# Designing an antibody against UPF0231 protein KPN78578_01240

The target is UPF0231 protein KPN78578_01240: MDYEFLRDITGVVKVRMSMDHEAIGHWFNEEVKGNLALLDEVEQAARTVKGSERSWQRAGHEYTLWLDGEEVMIRANQLEFSGDEIEEGMSYYDEESLSLCGVEDFLQVVAAYREFMQQR

The starting antibody Fv, numbered sequentially along each chain: VH: EVQLVESGGDLVKPGGSLKLSCAASGFTFGDYIMSWVRQTPDKRLEWVATIDNDGDLTYYPDTVKGRFTISRDNAKNTLYLQMSSLKSEDTAMYYCTRYDILPLLSGRDGVYWGQGTSVTVSS VL: NIMMTQSPSSLAVSAGEKVTMNCKSSQSLYISRLEKNDLAWYQQKPGQSPKLLIYWASNRYSGVPDRFTGSGSGTDFTLTISSVQTEDLAVYYCHQGFINFRQTFGGGTKLEIK

Computed backbone of the complex, before any changes:
């Protein structure tokens, strides 16, 4: 799982993820948006459920995150606005709308994002 | 053991209001998205509302949007459904539900329903 | 919105017979990144709440006898009971939306045992 951080011309940090992990980048860009308190909540949840069968869920405006002791899943909520917007032949479960990764790999991205945010 | 126990169902006149409760136990309530699903007398099942883990975001179908409000009190481990402007079409058994996708992906249990509470909207 | 259509609406069979019921969705339920369909089957016996039988189209939930088999992909799904038992008297519902907030249920198939 590869990632990179960019600042746009307005100074806003964007996360770009490798193929298969696009929704993780979108979650950073649409839900986190530099709000480190949300990351604190997610990291605490990961610590709390570690080594157990418990899980934790957080719905956002655009993306929802699920985690347990092993995995993180992130999925777009946008499909509920899809009345006439879905063209024939398109999947309601679009490929870029969902990403799954190991919780340890996810937490590495979170740590890297924090470090990047602190530079400047 | 995960348990969900609904209460507050009653007979109500059209135009009336009613608040349902769901008492949760056996899990950390504030970690989960929660939903209400109802079953009408003709046995059809309909999703009614969903609320995020801390109660900030709520989701409804058009049939109840503007009339029903899902809420939660995580300190009391309780989910609520406030219903107003009730119609005869709202007559149903109301179920509190919790589902969790990650256990299902690994072949573990992750879907829980309460026993339901009955709401009748009639003159 | 995803529409779910079940057929038949009801049927009656003798114990030991094979039963097949169908569910069609208005859109594909296939999730390519998970290699799964977000389609479930519920069983509701008289006086009980719905109980999950099948999830991801073909996986049996815990405690579900192996006579229950789910199959299909995309928009067309089937629940088969290989040898119906008297305790299988129920209404069976298909469902989509474990991964979504908006959930949709089929109209149900009522199974009666003669």
């Amino acid at each position: 799982m590869d990632y990179e951080f960019l600042r746009d011309i307005t100074g806003v940090v964007k996360v770009r993820m490798s193929m298969d992990h696009e929704a993780i980048g979108h979650w950073f860009n649409e839900e986190v948006k530099g709000n480190l308190a949300l990351l604190d909540e997610v990291e605490q949840a990961a610590r709390t459920v570690k080594g157990s069968e418990r899980s934790w869920q957080r719905a956002g405006h655009e993306y929802t995150l699920w985690l347990d002791g092993e995995e993180v899943m992130i999925r777009a909520n946008q499909l509920e606005f899809s009345g006439d917007e879905i063209e024939e032949g398109m999947s309601y479960y679009d490929e870029e709308s969902l990403s799954l990764c190991g919780v340890e790999d996810f937490l590495q991205v979170v740590a890297a994002y924090r470090e990047f945010m602190q530079q400047r | 053991e995960v348990q969900l126990v609904e209460s507050g169902g009653d007979l109500v006149k059209p135009g009336g209001s009613l608040k349902l409760s769901c008492a949760a136990s056996g899990f950390t309530f504030g970690d989960y998205i929660m939903s209400w699903v109802r079953q009408t007398p003709d046995k059809r099942l309909e999703w009614v509302a969903t609320i995020d883990n801390d109660g900030d975001l709520t989701y409804y179908p058009d049939t109840v949007k503007g009339r029903f409000t899902i809420s939660r009190d995580n300190a009391k481990n309780t989910l609520y459904l406030q219903m107003s402007s009730l119609k005869s079409e709202d007559t149903a058994m109301y179920y509190c539900t919790r589902y969790d996708i990650l256990p299902l992906l690994s072949g573990r249990d992750g879907v829980y329903w309460g026993q339901g509470t009955s709401v009748t909207v009639s003159s | 919105n995803i529409m779910m259509t079940q057929s038949p609406s009801s049927l009656a069979v003798s114990a030991g017979e094979k039963v097949t019921m169908n569910c069609k969705s208005s859109q594909s339920l296939y999730i390519s990144r998970l290699e799964k369909n977000d389609l479930a089957w519920y069983q509701q016996k008289p006086g009980q709440s719905p109980k999950l039988l099948i999830y991801w189209a073909s996986n049996r939930y815990s405690g579900v006898p192996d006579r229950f088999t789910g199959s299909g992909s995309g928009t067309d799904f089937t629940l088969t009971i290989s040898s119906v038992q008297t305790e299988d008297l129920a209404v069976y519902y298909c469902h989509q939306g474990f991964i979504n907030f908006r959930q949709t249920f089929g109209g149900g198939t009522k199974l009666e045992i003669k």

All structures and outcomes here come from computational prediction, not from experiment.

1. How does binding shift, if at all, with heavy-chain Pro103Lys + light-chain Ile99Phe? It is predicted to shift upward, and this design becomes the parent. Lys103 hydrogen-bonds to the backbone of target Glu53, where proline had no lasting contact. Phe99 keeps isoleucine's hold on target Met73 and Arg75 but leaves Tyr93 and Leu98. Either substitution could be responsible.

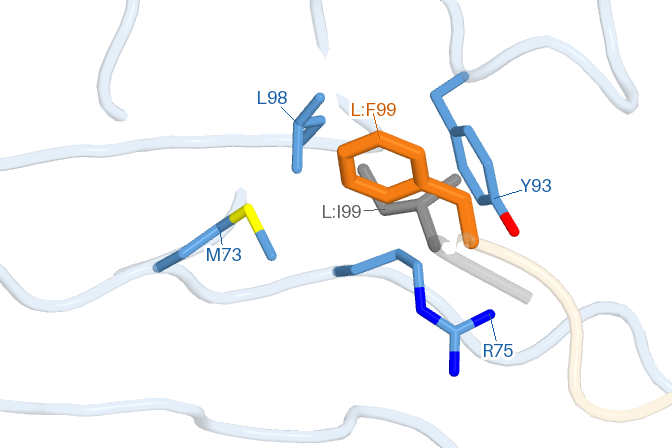
Light-chain Ile99Phe, with the old side chain gray, the new one orange, and target Met73, Arg75, Tyr93 and Leu98 blue. Dashes in these pictures mark polar contacts in a single prediction; a bond that most other predictions lack is treated as absent in the text.

2. Would heavy-chain Leu102Asn + light-chain Ser28Arg help or hurt the interaction? Hurt badly, the prediction says. Leu102 rests against target Trp66, Leu67 and Asp68, which asparagine only grazes, while position 28 stays marginal with either residue. Losing leucine's hydrophobic contact seems the likelier cause.

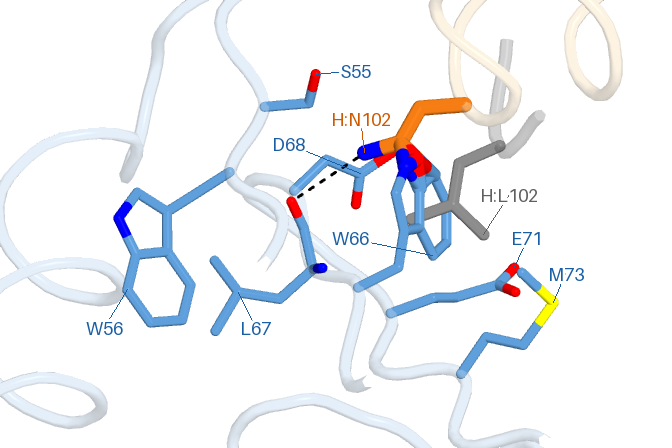
Heavy-chain Leu102Asn near target Trp66, Leu67 and Asp68.

3. Does binding get worse or better with heavy-chain Ile33Thr? Worse, as modelled. Threonine still touches and hydrogen-bonds to target Gln57 but loses Ala59, and heavy-chain Tyr32 and Tyr99 lose contacts with that glutamine. The larger, nonpolar isoleucine may help seat its neighbours.

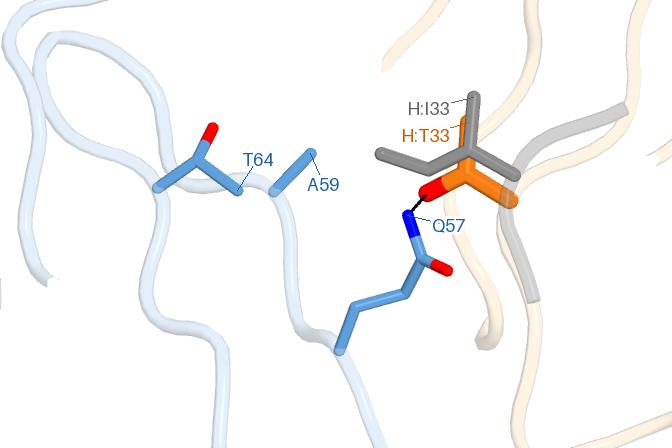
Heavy-chain Ile33Thr beside target Gln57, Ala59 and Thr64.

4. Which way does heavy-chain Arg108Leu move binding? Sharply downward, by prediction. Arginine forms a salt bridge with target Glu53, whereas leucine finds no stable partner. A long, positively charged side chain appears to matter here.

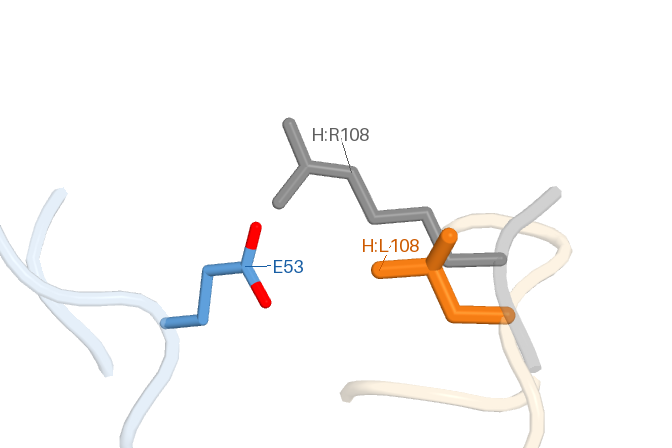
Heavy-chain Arg108Leu with target Glu53.

5. Would heavy-chain Asp31His + Ile101Phe help or hurt? The pair is predicted to hurt. His31 keeps contact with target Trp56 and adds Thr48, but gives up aspartate's salt bridge to Arg54. Phe101 meets the same target residues as isoleucine, Trp66 and Met73. The cost could lie in the lost charge pair or the added bulk.

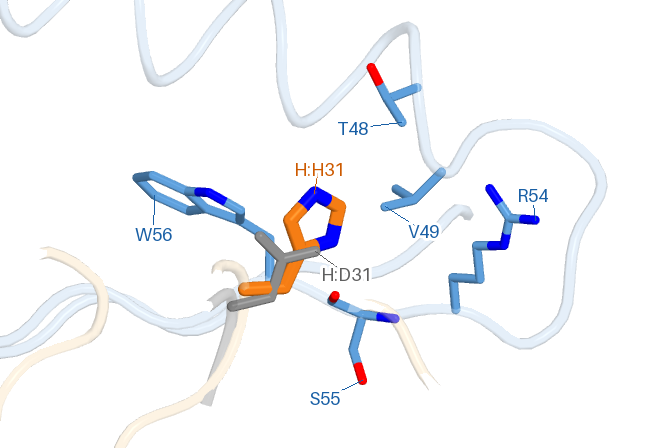
Heavy-chain Asp31His near target Thr48, Arg54 and Trp56.

6. Is binding worse or better with heavy-chain Leu57Gln? Better, as computed, making this the new parent. Both side chains lie against target Gly60 and His61. Elsewhere, heavy-chain Thr28 reaches target Arg54 and light-chain Leu34 leaves target Leu100. These contacts do not clearly explain the gain.

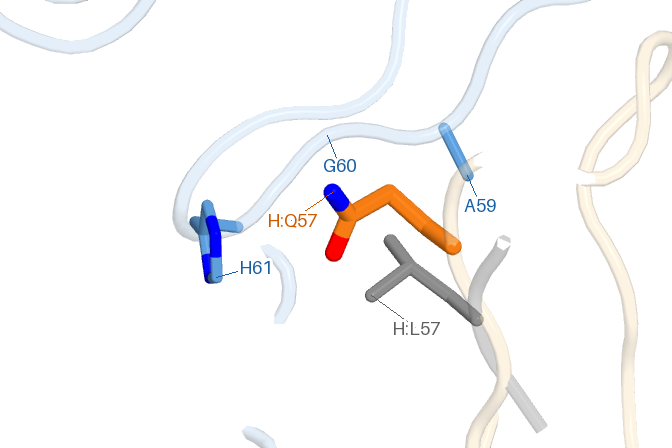
Heavy-chain Leu57Gln beside target Ala59, Gly60 and His61.

7. How does binding respond to heavy-chain Asn53Val + light-chain Leu29Arg? It is predicted to fall steeply. Valine's side chain cannot make asparagine's hydrogen bond to the backbone of target Gln57, and it loses touch with Arg58. Arg29 reaches target Tyr92, where leucine had no regular contact. The missing hydrogen bond is a plausible cause, though neither substitution is tested alone.

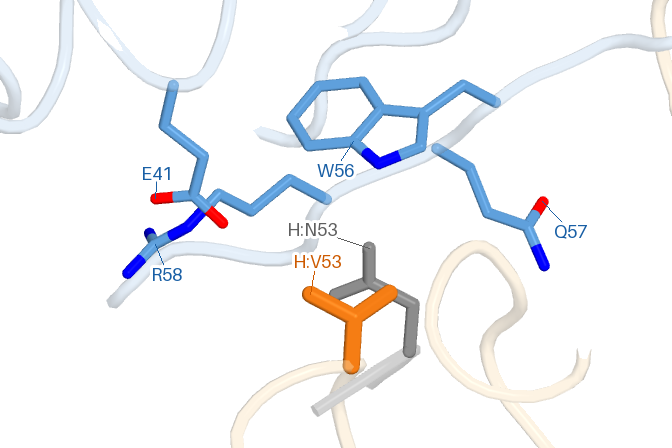
Heavy-chain Asn53Val near target Gln57 and Arg58.

8. Would heavy-chain Tyr99His + light-chain Phe98Leu help or hurt the interaction? Hurt, and by a large predicted margin. Tyr99 hydrogen-bonds through its backbone to target Gln57, which histidine only brushes. Neither residue at light-chain 98 engages the target. The original rings may support the antibody's loops, but direct contacts explain little.

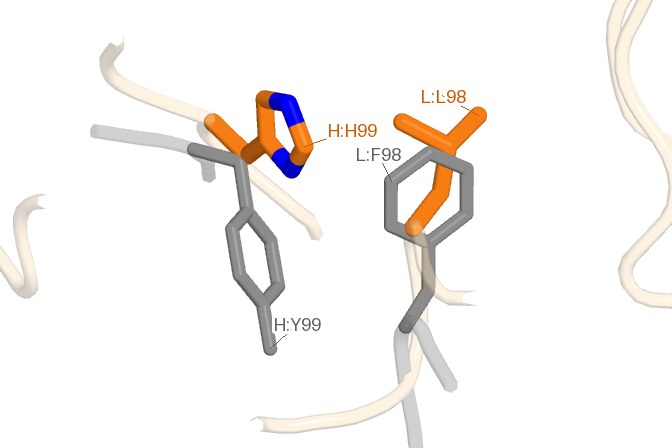
The substitutions heavy-chain Tyr99His + light-chain Phe98Leu.

9. Does binding get worse or better with heavy-chain Tyr32Lys + light-chain Arg33Ile? Far worse, as modelled. Lys32 loses tyrosine's hydrogen bond to target Ser55 and its contact with Gln57. Ile33 still touches the target but lacks arginine's salt bridges to Asp20 and Glu22 and its hydrogen bonds to the target backbone. Either loss could be costly.

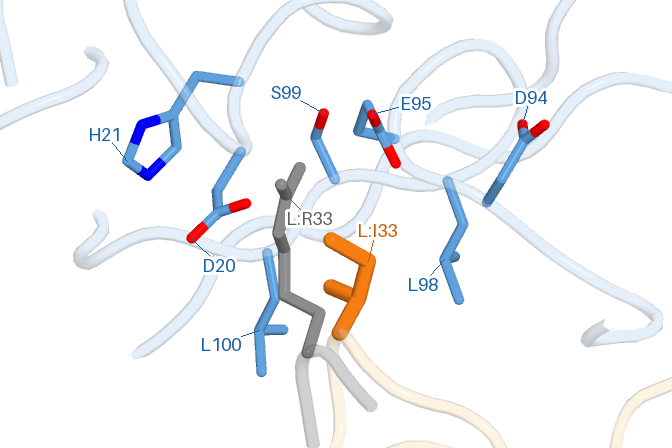
Light-chain Arg33Ile beside target Asp20, Glu95 and Leu98.

10. How does binding shift with heavy-chain Asp31Phe + Asp54Tyr? Upward, by prediction, and both substitutions join the parent. Phe31 trades a salt bridge to target Arg54 for broad contact across Thr48, Val49, Arg54, Ser55 and Trp56. Tyr54 removes a negative charge near target Glu41 and lies against Glu41 and Arg58, while heavy-chain Asp52 gains a salt bridge to that arginine. Fuller packing and reduced repulsion may both contribute.

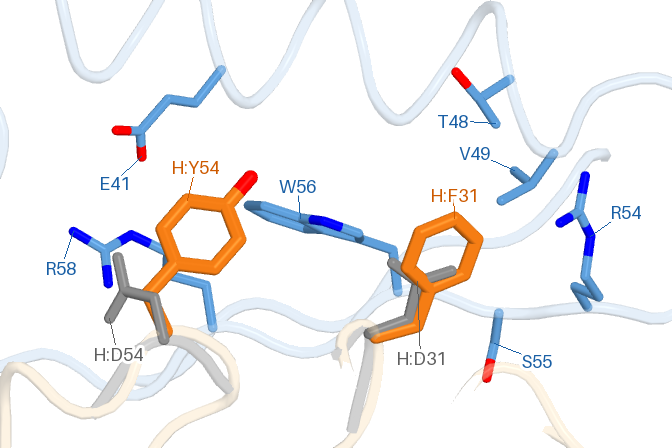
Heavy-chain Asp31Phe + Asp54Tyr with target Glu41, Val49, Trp56 and Arg58.

11. Would heavy-chain Asp52Leu + light-chain Arg33Lys help or hurt? They are expected to hurt greatly. Leu52 keeps contact with target Ala59 but forfeits the salt bridge to Arg58. Lys33 preserves the hydrogen bonds to the target backbone, yet loses the salt bridges to target Asp20, Glu22 and Glu95. Arginine's broader charged tip may suit this acidic cluster, although the substitutions' effects cannot be separated.

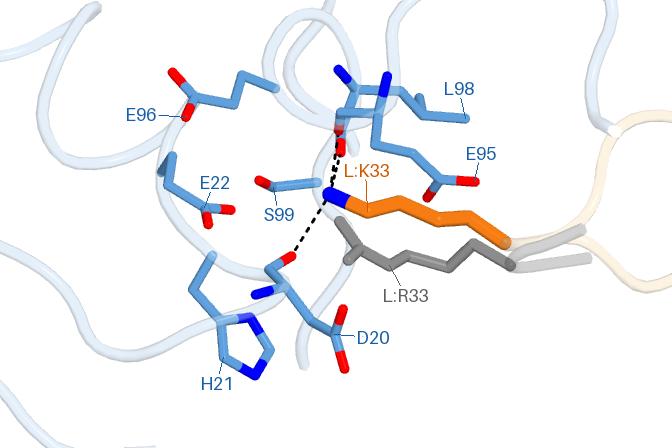
Light-chain Arg33Lys near target Asp20, Glu22 and Glu95.

12. Is binding worse or better with heavy-chain Phe31Val? Much worse, as computed. Of phenylalanine's target partners, valine keeps only Trp56, and even the backbone hydrogen bond to target Gln57 goes. Heavy-chain Tyr32 and Ile33 also lose hydrogen bonds, suggesting that a small, branched residue unsettles this loop.

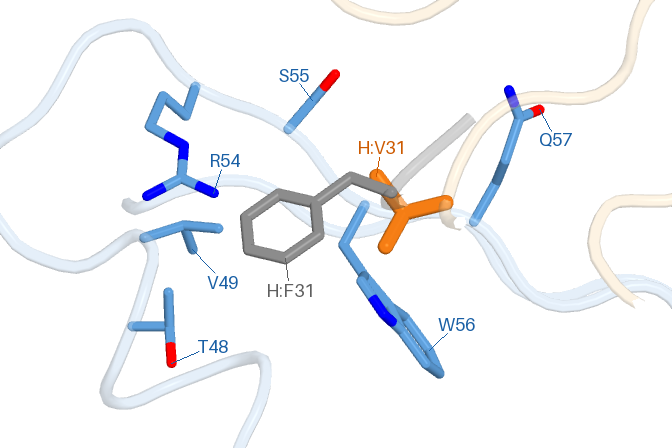
Heavy-chain Phe31Val beside target Thr48, Val49, Trp56 and Gln57.

13. Which way does heavy-chain Phe31Tyr move binding? Downward, the prediction says. Tyrosine retains all of phenylalanine's contacts except target Ser55. Its hydroxyl may be awkward to accommodate, though the contacts change too little to be sure.

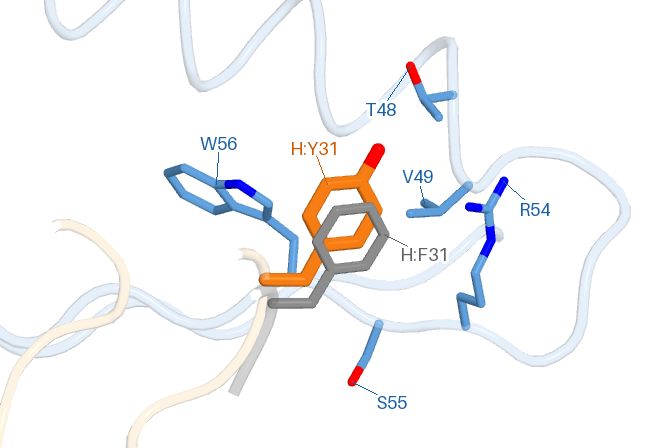
Heavy-chain Phe31Tyr near target Val49, Ser55 and Trp56.

14. Would heavy-chain Phe31Ile + light-chain Arg33Ile help or hurt? Hurt severely, as modelled. Ile31, like valine, holds only target Trp56. Ile33 touches only target Leu98, with arginine's salt bridges and hydrogen bonds gone. Both losses probably count.

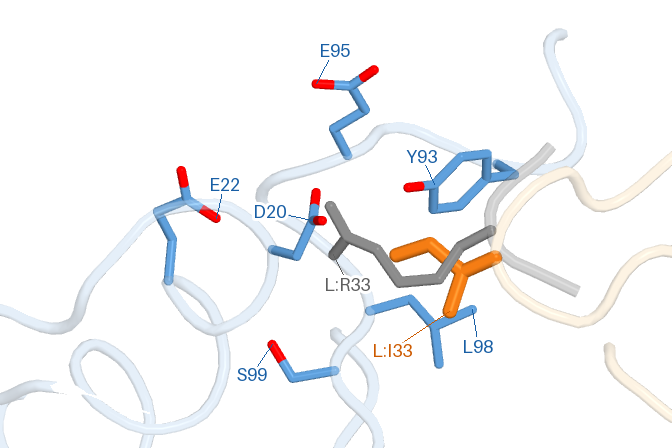
Light-chain Arg33Ile with target Asp20, Glu22, Glu95 and Leu98.

15. Does binding get worse or better with heavy-chain Tyr32Ser? Far worse, by prediction. Tyrosine lies against target Ser55 and Gln57 and hydrogen-bonds to the Ser55 backbone, while its replacement scarcely reaches Gln57. Heavy-chain Phe31 loses contacts too. A hydroxyl without the ring's reach appears insufficient.

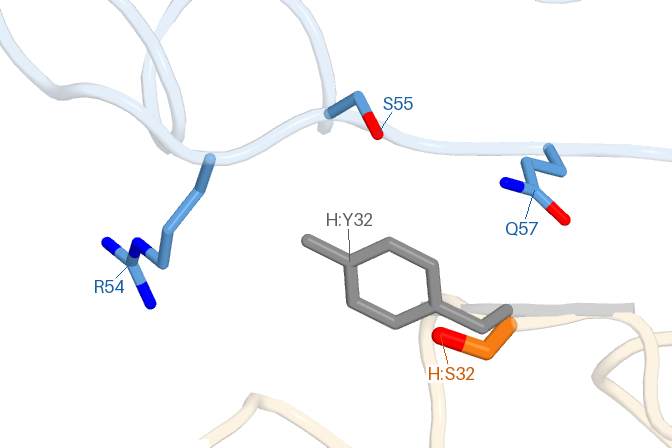
Heavy-chain Tyr32Ser beside target Arg54, Ser55 and Gln57.

Design 10 is the best overall and is predicted, with a confidently modelled interface, to bind far better than the start. It carries heavy-chain Asp31Phe + Asp54Tyr + Leu57Gln + Pro103Lys and light-chain Ile99Phe.

Its sequence: VH: EVQLVESGGDLVKPGGSLKLSCAASGFTFGFYIMSWVRQTPDKRLEWVATIDNYGDQTYYPDTVKGRFTISRDNAKNTLYLQMSSLKSEDTAMYYCTRYDILKLLSGRDGVYWGQGTSVTVSS VL: NIMMTQSPSSLAVSAGEKVTMNCKSSQSLYISRLEKNDLAWYQQKPGQSPKLLIYWASNRYSGVPDRFTGSGSGTDFTLTISSVQTEDLAVYYCHQGFFNFRQTFGGGTKLEIK

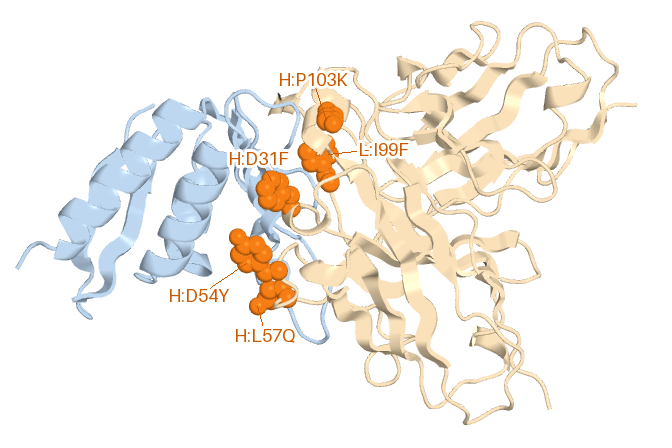
The final complex, with the target pale blue, the antibody pale orange and side chains that differ from the start as orange spheres.

So what does this target want? Around target residues 53 to 59, the predictions favor heavy-chain Phe31 for broad packing, Tyr32 for reach and hydrogen bonding, a nonpolar Ile33, and Arg108 to pair with target Glu53. Single substitutions support each of these, as well as a polar glutamine at heavy-chain 57.

Paired substitutions give less certain guidance. They favor light-chain Arg33 at the target's acidic cluster and, in the heavy chain, a hydrophobic Leu102, a hydrogen-bonding Asn53, an acidic Asp52 facing target Arg58 and an uncharged Tyr54 beside target Glu41. The predictions argue against valine, isoleucine or even tyrosine at heavy-chain 31, against shrinking heavy-chain Tyr32, and against replacing either salt-bridging arginine.